The target is a helix-turn-helix domain-containing protein from Tissierellia: MNMDKFTPENRYLVIKYALETNNVSKACKFFGISRTSYYKWYNRYQKMGIEGLEDIPRSKPKMPNKVPKYI

The starting design is a 77-residue minibinder: SSFEERKEALEDIIRMIARMIREHLGDSGGSREYAKEFRRKFREKLKKAESEEDLKKLFEELREVFREIFKAMRSRQ

A model of the two together, with the target as the first chain:
């Protein structure tokens, strides 16, 4: 089955399926993604959980120090 | 066969999502009842599927449910 975009939701779906079946090759074949792509997101998931699956895994705010608290 | 392999994969996905509903969306009677009805409904649809088009349609329905679970998991942060 092909997915039209590889969104955070779809990354999580593939990972959960691979873990459920204990079969990375089956997951990659079914979802139409490379093993390289799978392990990229799997490793991020292992380190950071669901947050690691975002397009921008963690956004750090820019330096906001120039904004006065009354404005 | 490819068709039968895809049916097996969808069966696994249905079971996985039903478990996720119960584990991640709360342990309420509503969540348990939703998970049971989800599993029953989708297993019947899968059993009746006769074409690749039926499987693709079912997969897209499953993805919609999965997306809502994913959103709920993220919004609890």
């Amino acid at each position: 089955m092909n997915m039209d975009k590889f969104t955070p939701e779809n990354r999580y779906l593939v990972i959960k399926y691979a873990l459920e079946t204990n079969n990375v090759s089956k997951a990659c074949k079914f979802f139409g993604i490379s093993r390289t792509s799978y392990y990229k997101w799997y490793n991020r998931y292992q380190k950071m959980g669901i947050e690691g699956l975002e397009d921008i895994p963690r956004s750090k705010p820019k330096m906001p120090n120039k904004v006065p608290k009354y404005i | 066969s490819s068709f039968e392999e895809r049916k097996e994969a969808l069966e696994d996905i249905i079971r996985m999502i039903a478990r996720m509903i119960r584990e991640h969306l709360g342990d309420s009677g509503g969540s348990r009842e939703y998970a049971k009805e989800f599993r029953r409904k989708f297993r019947e649809k899968l059993k009746k599927a006769e074409s690749e088009e039926d499987l693709k349609k079912l997969f897209e329905e499953l993805r919609e449910v999965f997306r809502e679970i994913f959103k709920a998991m993220r919004s609890r942060q």

The site is mostly helical. The binder's first helix lies against target Y17 and F30, while its third helix runs past target F31, L13, Y12 and I50, with the acidic E9 and E54 alongside. All structures and binding effects here are computed rather than measured, so they may be mistaken.

Binder A9, in the first helix, rests against target Y17 and F30, while E60, in the third, has no lasting contact. Is the A9I, E60R variant better, worse or the same as the starting design?

Better, by prediction, and it becomes the working design. The isoleucine keeps both aromatic partners and also reaches target K26, although binder D12 loses its salt bridge to that lysine. R60 stays off the target, so fuller packing at position 9 is the likelier cause, though neither mutation is tested alone.

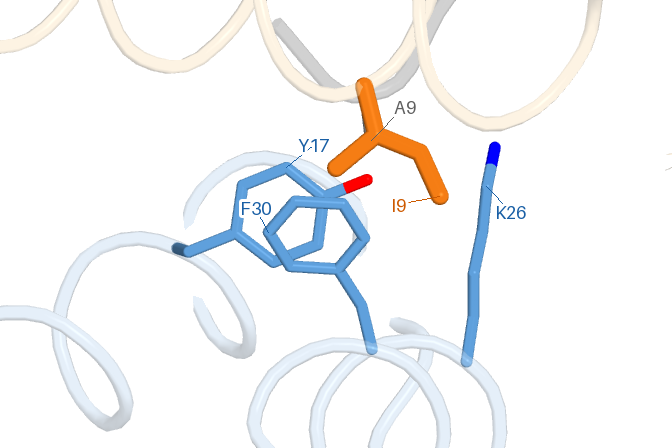
A9I beside target Y17, K26 and F30, with the old side chain gray, the new one orange and target residues blue. Dashes in these pictures mark polar contacts in a single prediction; the text follows the consensus of the predictions, so the two can differ.

Binder L10 touches target F30, M20 meets target Y12 and K16, and R67 and R74 form salt bridges with target E9 and E54. Will L10Y, M20F, R67E and R74I let the binder engage more strongly?

No, far less strongly in the model. Both salt bridges disappear, and the new phenylalanine retains only target Y12. Placing a glutamate against target E9 probably adds repulsion to the lost attraction.

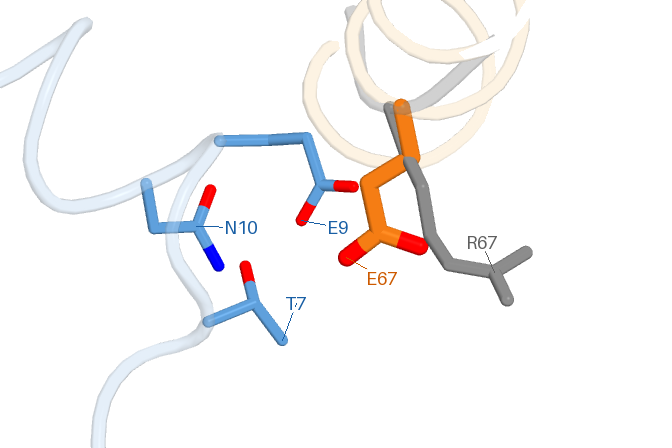
R67E with target T7, E9 and N10.

Suppose someone swaps in L10Y, I13Y, M20W and F66H, where the first three original residues cover target Y12, K16, Y17, F30 and F31, and F66 meets target E9, Y12 and L13. Is that an upgrade?

No, it is a large predicted downgrade. The binder cannot be placed reliably, so there are no contacts to interpret. Three bulkier rings on the first helix may simply crowd the interface.

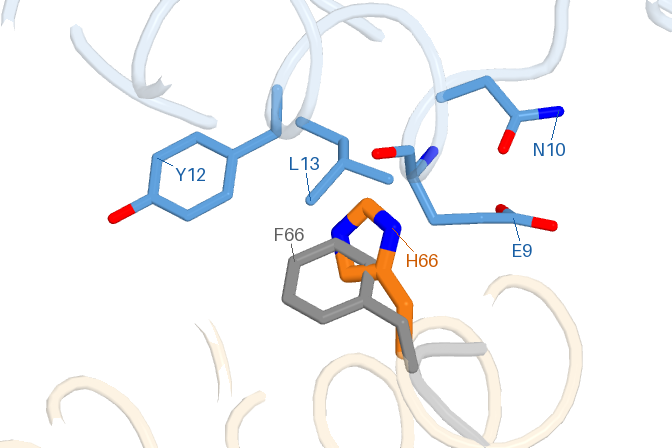
F66H laid onto the working design's pose, with target E9, N10, Y12 and L13.

Binder I9 sits against target Y17, K26 and F30, while binder S2, G26 and E50 make no stable contact. Do S2M, I9T, G26A and E50R leave affinity intact?

Yes, predicted affinity holds, though the variant is not kept. Threonine gives up target K26 but retains both rings, and binder E5 gains a salt bridge to target K29. Like isoleucine, threonine branches next to the backbone, a shape that may suit this spot.

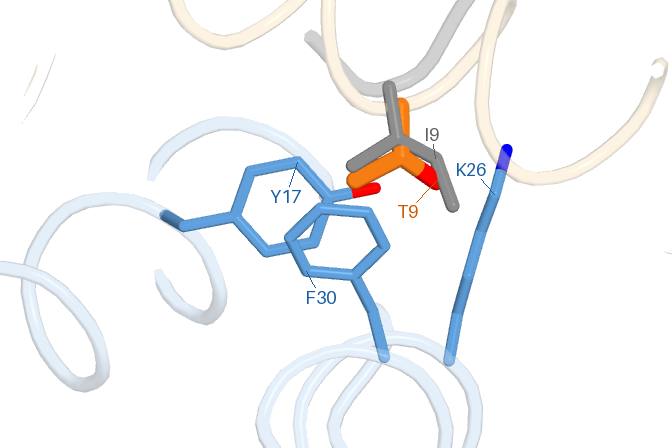
I9T with target Y17, K26 and F30.

Binder R6 touches target M1 and F30, I13 lies on target Y17, F30 and F31, R63 meets target M3, and F70 nestles among target P8, E9, Y12 and I50. Are R6N, I13L, R63Q and F70Y tolerated?

Yes, with computed affinity about unchanged, and the working design stands. Positions 6, 13 and 70 keep their partners, the tyrosine adds a hydrogen bond to target E54, and the glutamine trades target M3 for a hydrogen bond to N10. Largely preserved packing probably explains the tolerance.

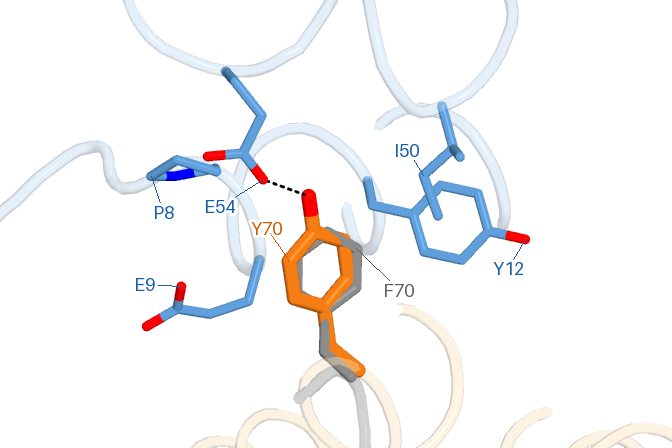
F70Y with target P8, E9, Y12, I50 and E54.

Binder I17 touches target L13, while F66, R67 and F70 surround target E9, both rings also lying against target Y12. Is a variant with I17V, F66L, R67I and F70K better, worse or the same?

Worse, the prediction says. The valine only grazes target L13, neither replacement for phenylalanine reaches target Y12, and position 67 loses its salt bridge. The lysine pairs with target E9 and E54, but those charges apparently cannot repay the combined losses.

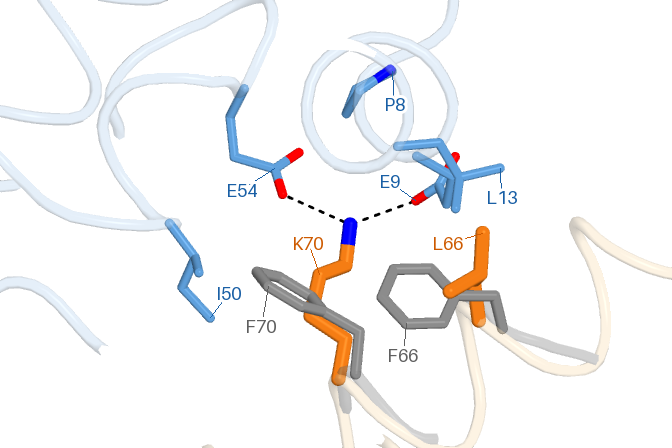
F70K and F66L with target P8, E9, L13, I50 and E54, the earlier binder laid onto the new pose.

Binder K45, in the second helix, has no steady partner, whereas F66 contacts target E9, Y12 and L13. Will K45R and F66N make the binder engage more strongly?

No, about as strongly in the model, so neither is retained here. Asparagine loses target Y12 but stays against L13 and hydrogen bonds to the backbone of E9. A well-placed polar bond seems able to stand in for the ring.

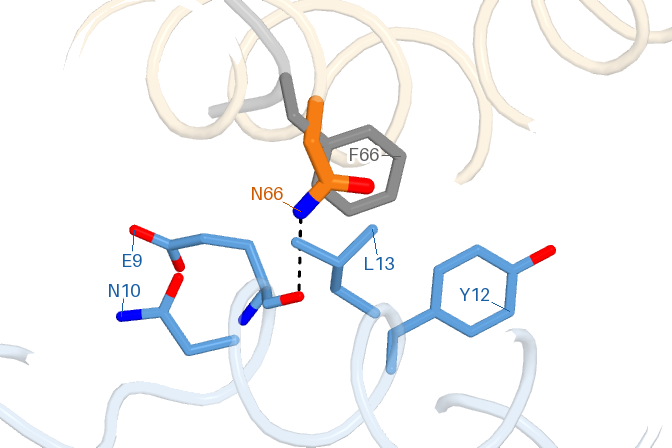
F66N with target E9, N10, Y12 and L13.

Suppose I9L and M16L go into the first helix, where I9 meets target Y17, K26 and F30 and M16 spans target K16, Y17 and E20. Would that be an upgrade?

No, a steep downgrade is predicted. The binder shifts: its residue 9 loses target K26, its residue 16 keeps only target K16, and its R6, L10 and I13 all come off target F30. Both mutations preserve hydrophobicity, which suggests that side-chain shape matters at one or both positions.

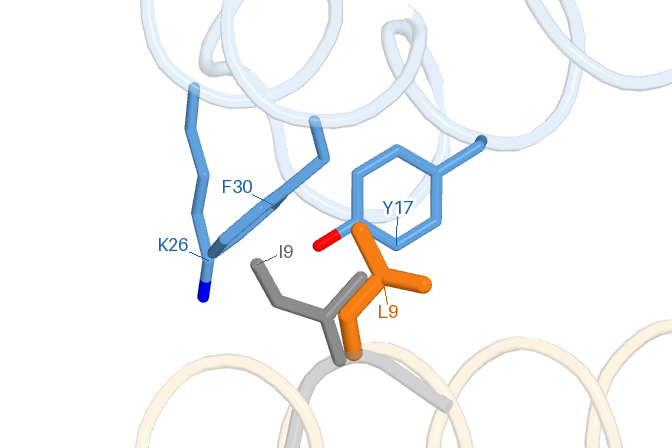
I9L with target Y17, K26 and F30.

Binder M16 lies along target K16, Y17 and E20, L55 touches target M1, F59 covers target M1, F30 and F31, and R67 pairs with target E9. Do M16Y, L55F, F59A and R67F leave affinity intact?

No, modelled affinity drops sharply, and the binder docks differently. The alanine scarcely reaches target F30, residue 55 loses contact, and the tyrosine meets target Y17 and E20. Binder F67 settles among target F6, N10, L13, V14 and F31, but this new cluster apparently cannot make up for the original fit.

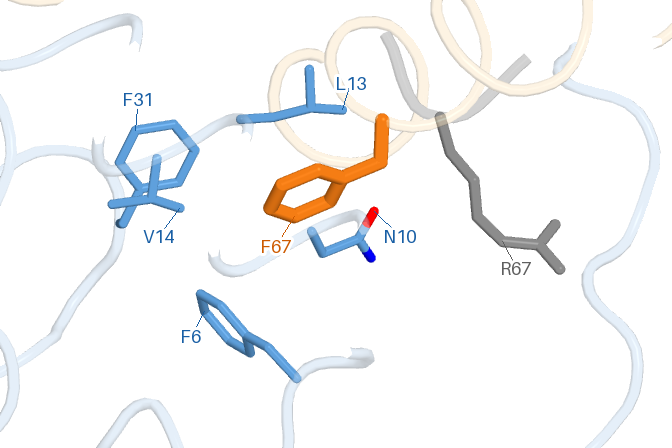
R67F with target F6, N10, L13, V14 and F31, the earlier binder laid onto the new pose.

Binder R6 and I9 share target F30, the first also touching target M1 and the second target Y17 and K26. Are R6N and I9T tolerated together?

Yes, expected affinity is about the same, and the working design stays. Both keep target F30 while letting go of M1 and K26, respectively. New salt bridges from binder E5 and E8 to target K29 and K26 may compensate.

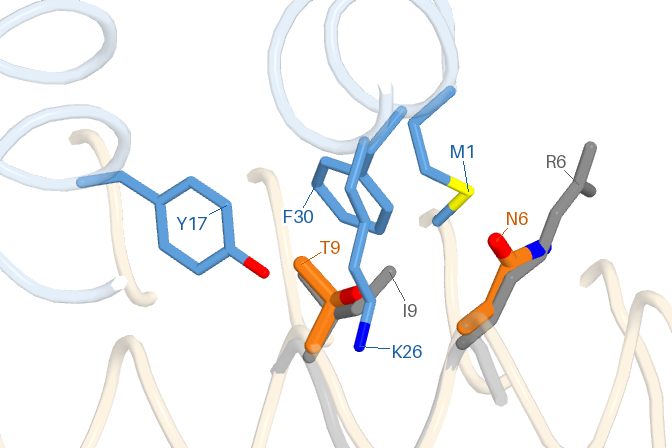
I9T and R6N with target M1, Y17, K26 and F30.

Binder D12 only brushes target Y17, and R63 rests on target M3. Is the D12N, R63H variant better, worse or the same?

It is computed to be worse. The asparagine remains peripheral, the histidine leaves target M3 to hydrogen bond with N10, and binder I13 loses target F31. Glutamine at 63 makes a similar trade in a tolerated variant, so that alone is a poor explanation. Removing a negative charge near target K26 might contribute.

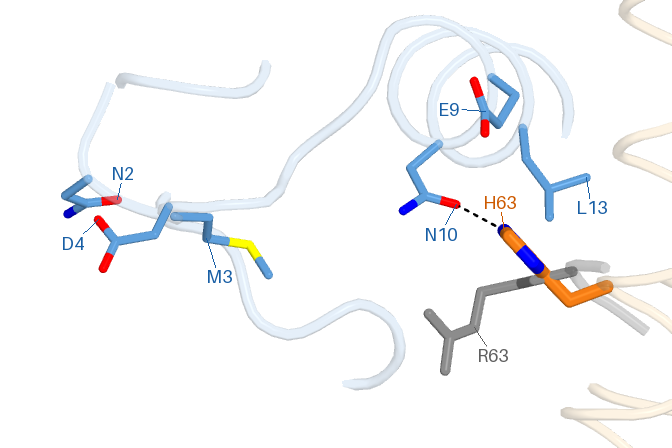
R63H with target N2, M3, D4, E9, N10 and L13.

Binder R6 contacts target M1 and F30, while F66, R67 and F70 cover the patch around target E9 and Y12. Will R6M, F66Y, R67K and F70K give stronger engagement?

No, predicted engagement is far weaker, and no dependable binding arrangement emerges. Changing three neighbors on the third helix may undo its fit, but there are no contacts to confirm this.

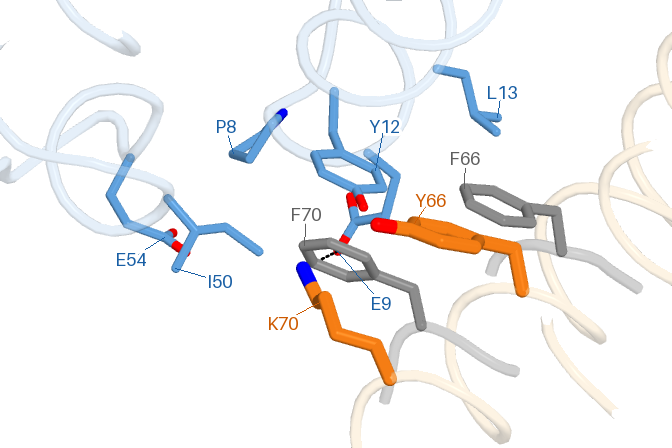
F70K and F66Y with target P8, E9, Y12, L13, I50 and E54.

Suppose someone introduces I13L, R63F, R67I and R74K, replacing an isoleucine on target Y17, F30 and F31 and arginines that meet target M3, E9 and E54. Is that an upgrade?

No, the model gives a large downgrade. The binder slides, its R6, L10 and residue 13 leave target F30, and the phenylalanine finds target L13 and V67. Lysine preserves the salt bridge to target E54, but the one to E9 goes. Since I13L is tolerated elsewhere, the arginine replacements are the likelier cause.

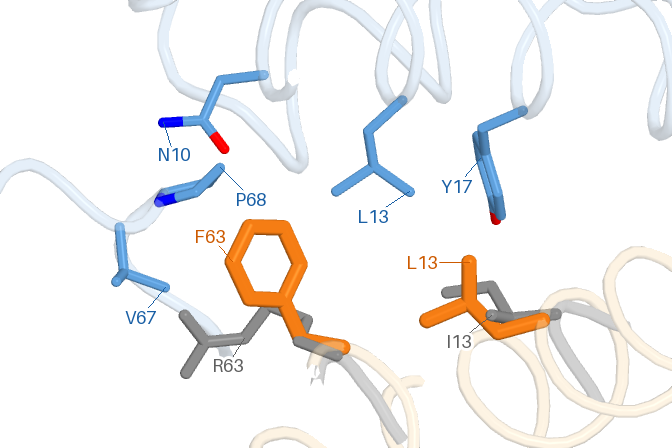
R63F and I13L with target N10, L13, Y17, V67 and P68, the earlier binder laid onto the new pose.

With binder I13 on target Y17, F30 and F31, and F70 among target P8, E9, Y12 and I50, do I13L and F70Y by themselves leave affinity intact?

Yes, it is predicted to stay level, and the variant is set aside. Tyrosine again keeps the ring's contacts and hydrogen bonds to target E54, while leucine loses target F30 and binder F66 loses target E9. Small gains and losses may cancel.

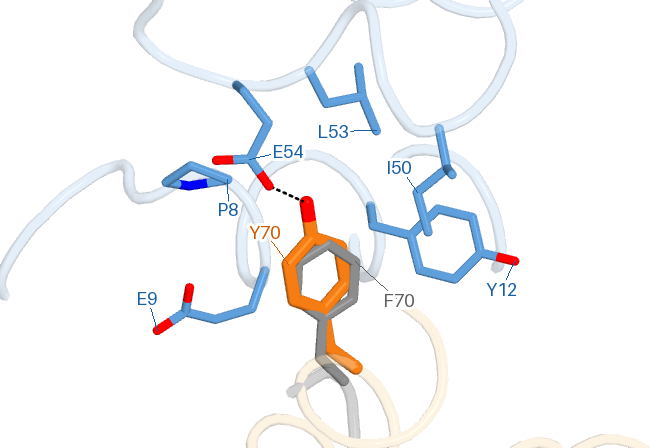
F70Y with target P8, E9, Y12, I50, L53 and E54.

Binder D12 grazes target Y17, F59 covers target M1, F30 and F31, F66 meets target E9, Y12 and L13, and R74 reaches target I50 and E54. Are D12Y, F59M, F66Y and R74Y tolerated?

No, computed affinity falls. The tyrosines at 12 and 66 hydrogen bond to target E20 and the E9 backbone, respectively. However, methionine holds only target F30, the E54 salt bridge vanishes, and binder I13 leaves target Y17. These losses probably outweigh the new bonds.

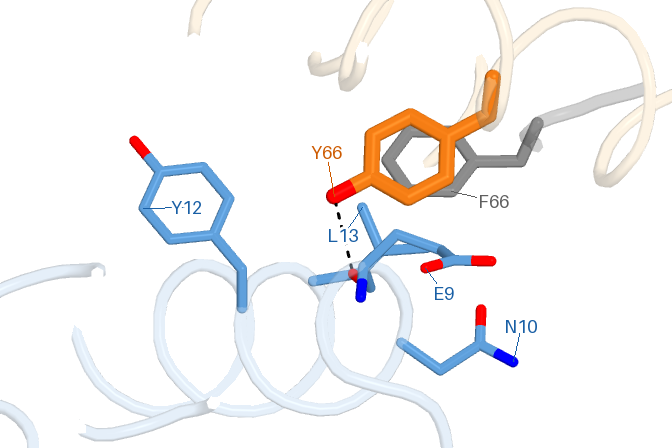
F66Y with target E9, N10, Y12 and L13.

Along the third helix, binder K56 touches target M1, while F66, F70 and M73 all lean on target Y12. Is a variant with K56Q, F66N, F70Y and M73A better, worse or the same?

Better, according to the prediction, and it becomes the working design. Binder Q56, R63 and N66 hydrogen bond to the backbone of target N2, M3 and E9, while binder Y70 and H24 bond to target E54 and Y12. The alanine makes only glancing contact, and binder R67 loses its salt bridge. F66N and F70Y each appear earlier in neutral variants, so the gain may come from their pairing, from K56Q or M73A, or from the whole network.

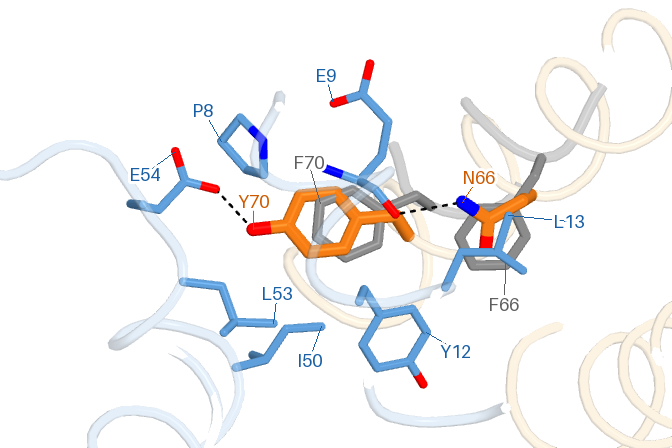
F70Y and F66N with target P8, E9, Y12, L13, I50, L53 and E54.

Binder R6 still touches target M1 and F30, and I17 now only skims target L13. Will R6N and I17L let the binder engage more strongly?

No, modelled binding is about as strong, and neither mutation is kept. Asparagine retains target F30, leucine still hardly reaches L13, and binder M20 picks up target Y12. The long arginine at position 6 again seems dispensable.

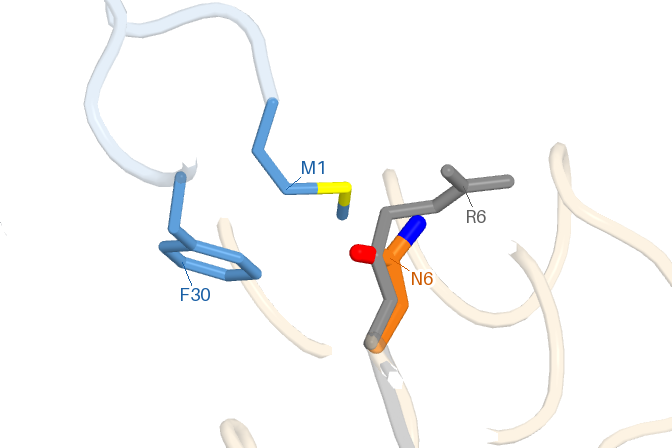
R6N with target M1 and F30.

The best design overall carries A9I, K56Q, E60R, F66N, F70Y and M73A. It has a confidently modelled interface and is predicted to bind far better than the start: SSFEERKEILEDIIRMIARMIREHLGDSGGSREYAKEFRRKFREKLKKAESEEDLQKLFRELREVNREIYKAARSRQ

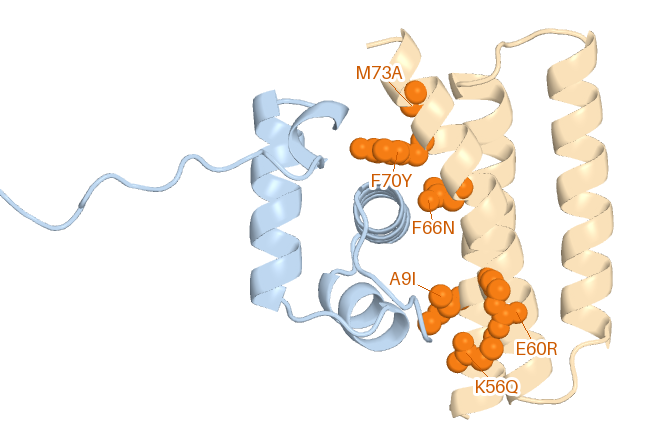
The whole final complex, with the target pale blue, the binder pale orange and side chains that differ from the start as orange spheres.

What, then, does this target want from a binder?

The predictions favor close hydrophobic packing over target Y17, F30 and F31, supplied by binder I9, L10, I13, M16 and F59, with R19 pairing with target E20 at the edge. Position 9 appears to suit a side chain branched near the backbone, isoleucine or threonine. Position 13 accepts isoleucine or leucine, and position 6 accepts asparagine. Methionine at 16 and phenylalanine at 59 look worth keeping, although they are only ever replaced alongside other residues.

On the third helix, the predictions favor an aromatic ring at 70, amides at 56 and 66 that bond to the target's backbone, and arginines at 63, 67 and 74, the last two facing target E9 and E54. Every variant replacing R67 or R74 fares worse, though the best design manages without R67's salt bridge. With the caution that these mutations come in groups, the predictions argue against an acid facing target E9, lysine at 70, leucines at both 9 and 16, and several bulky rings added to the interface at once.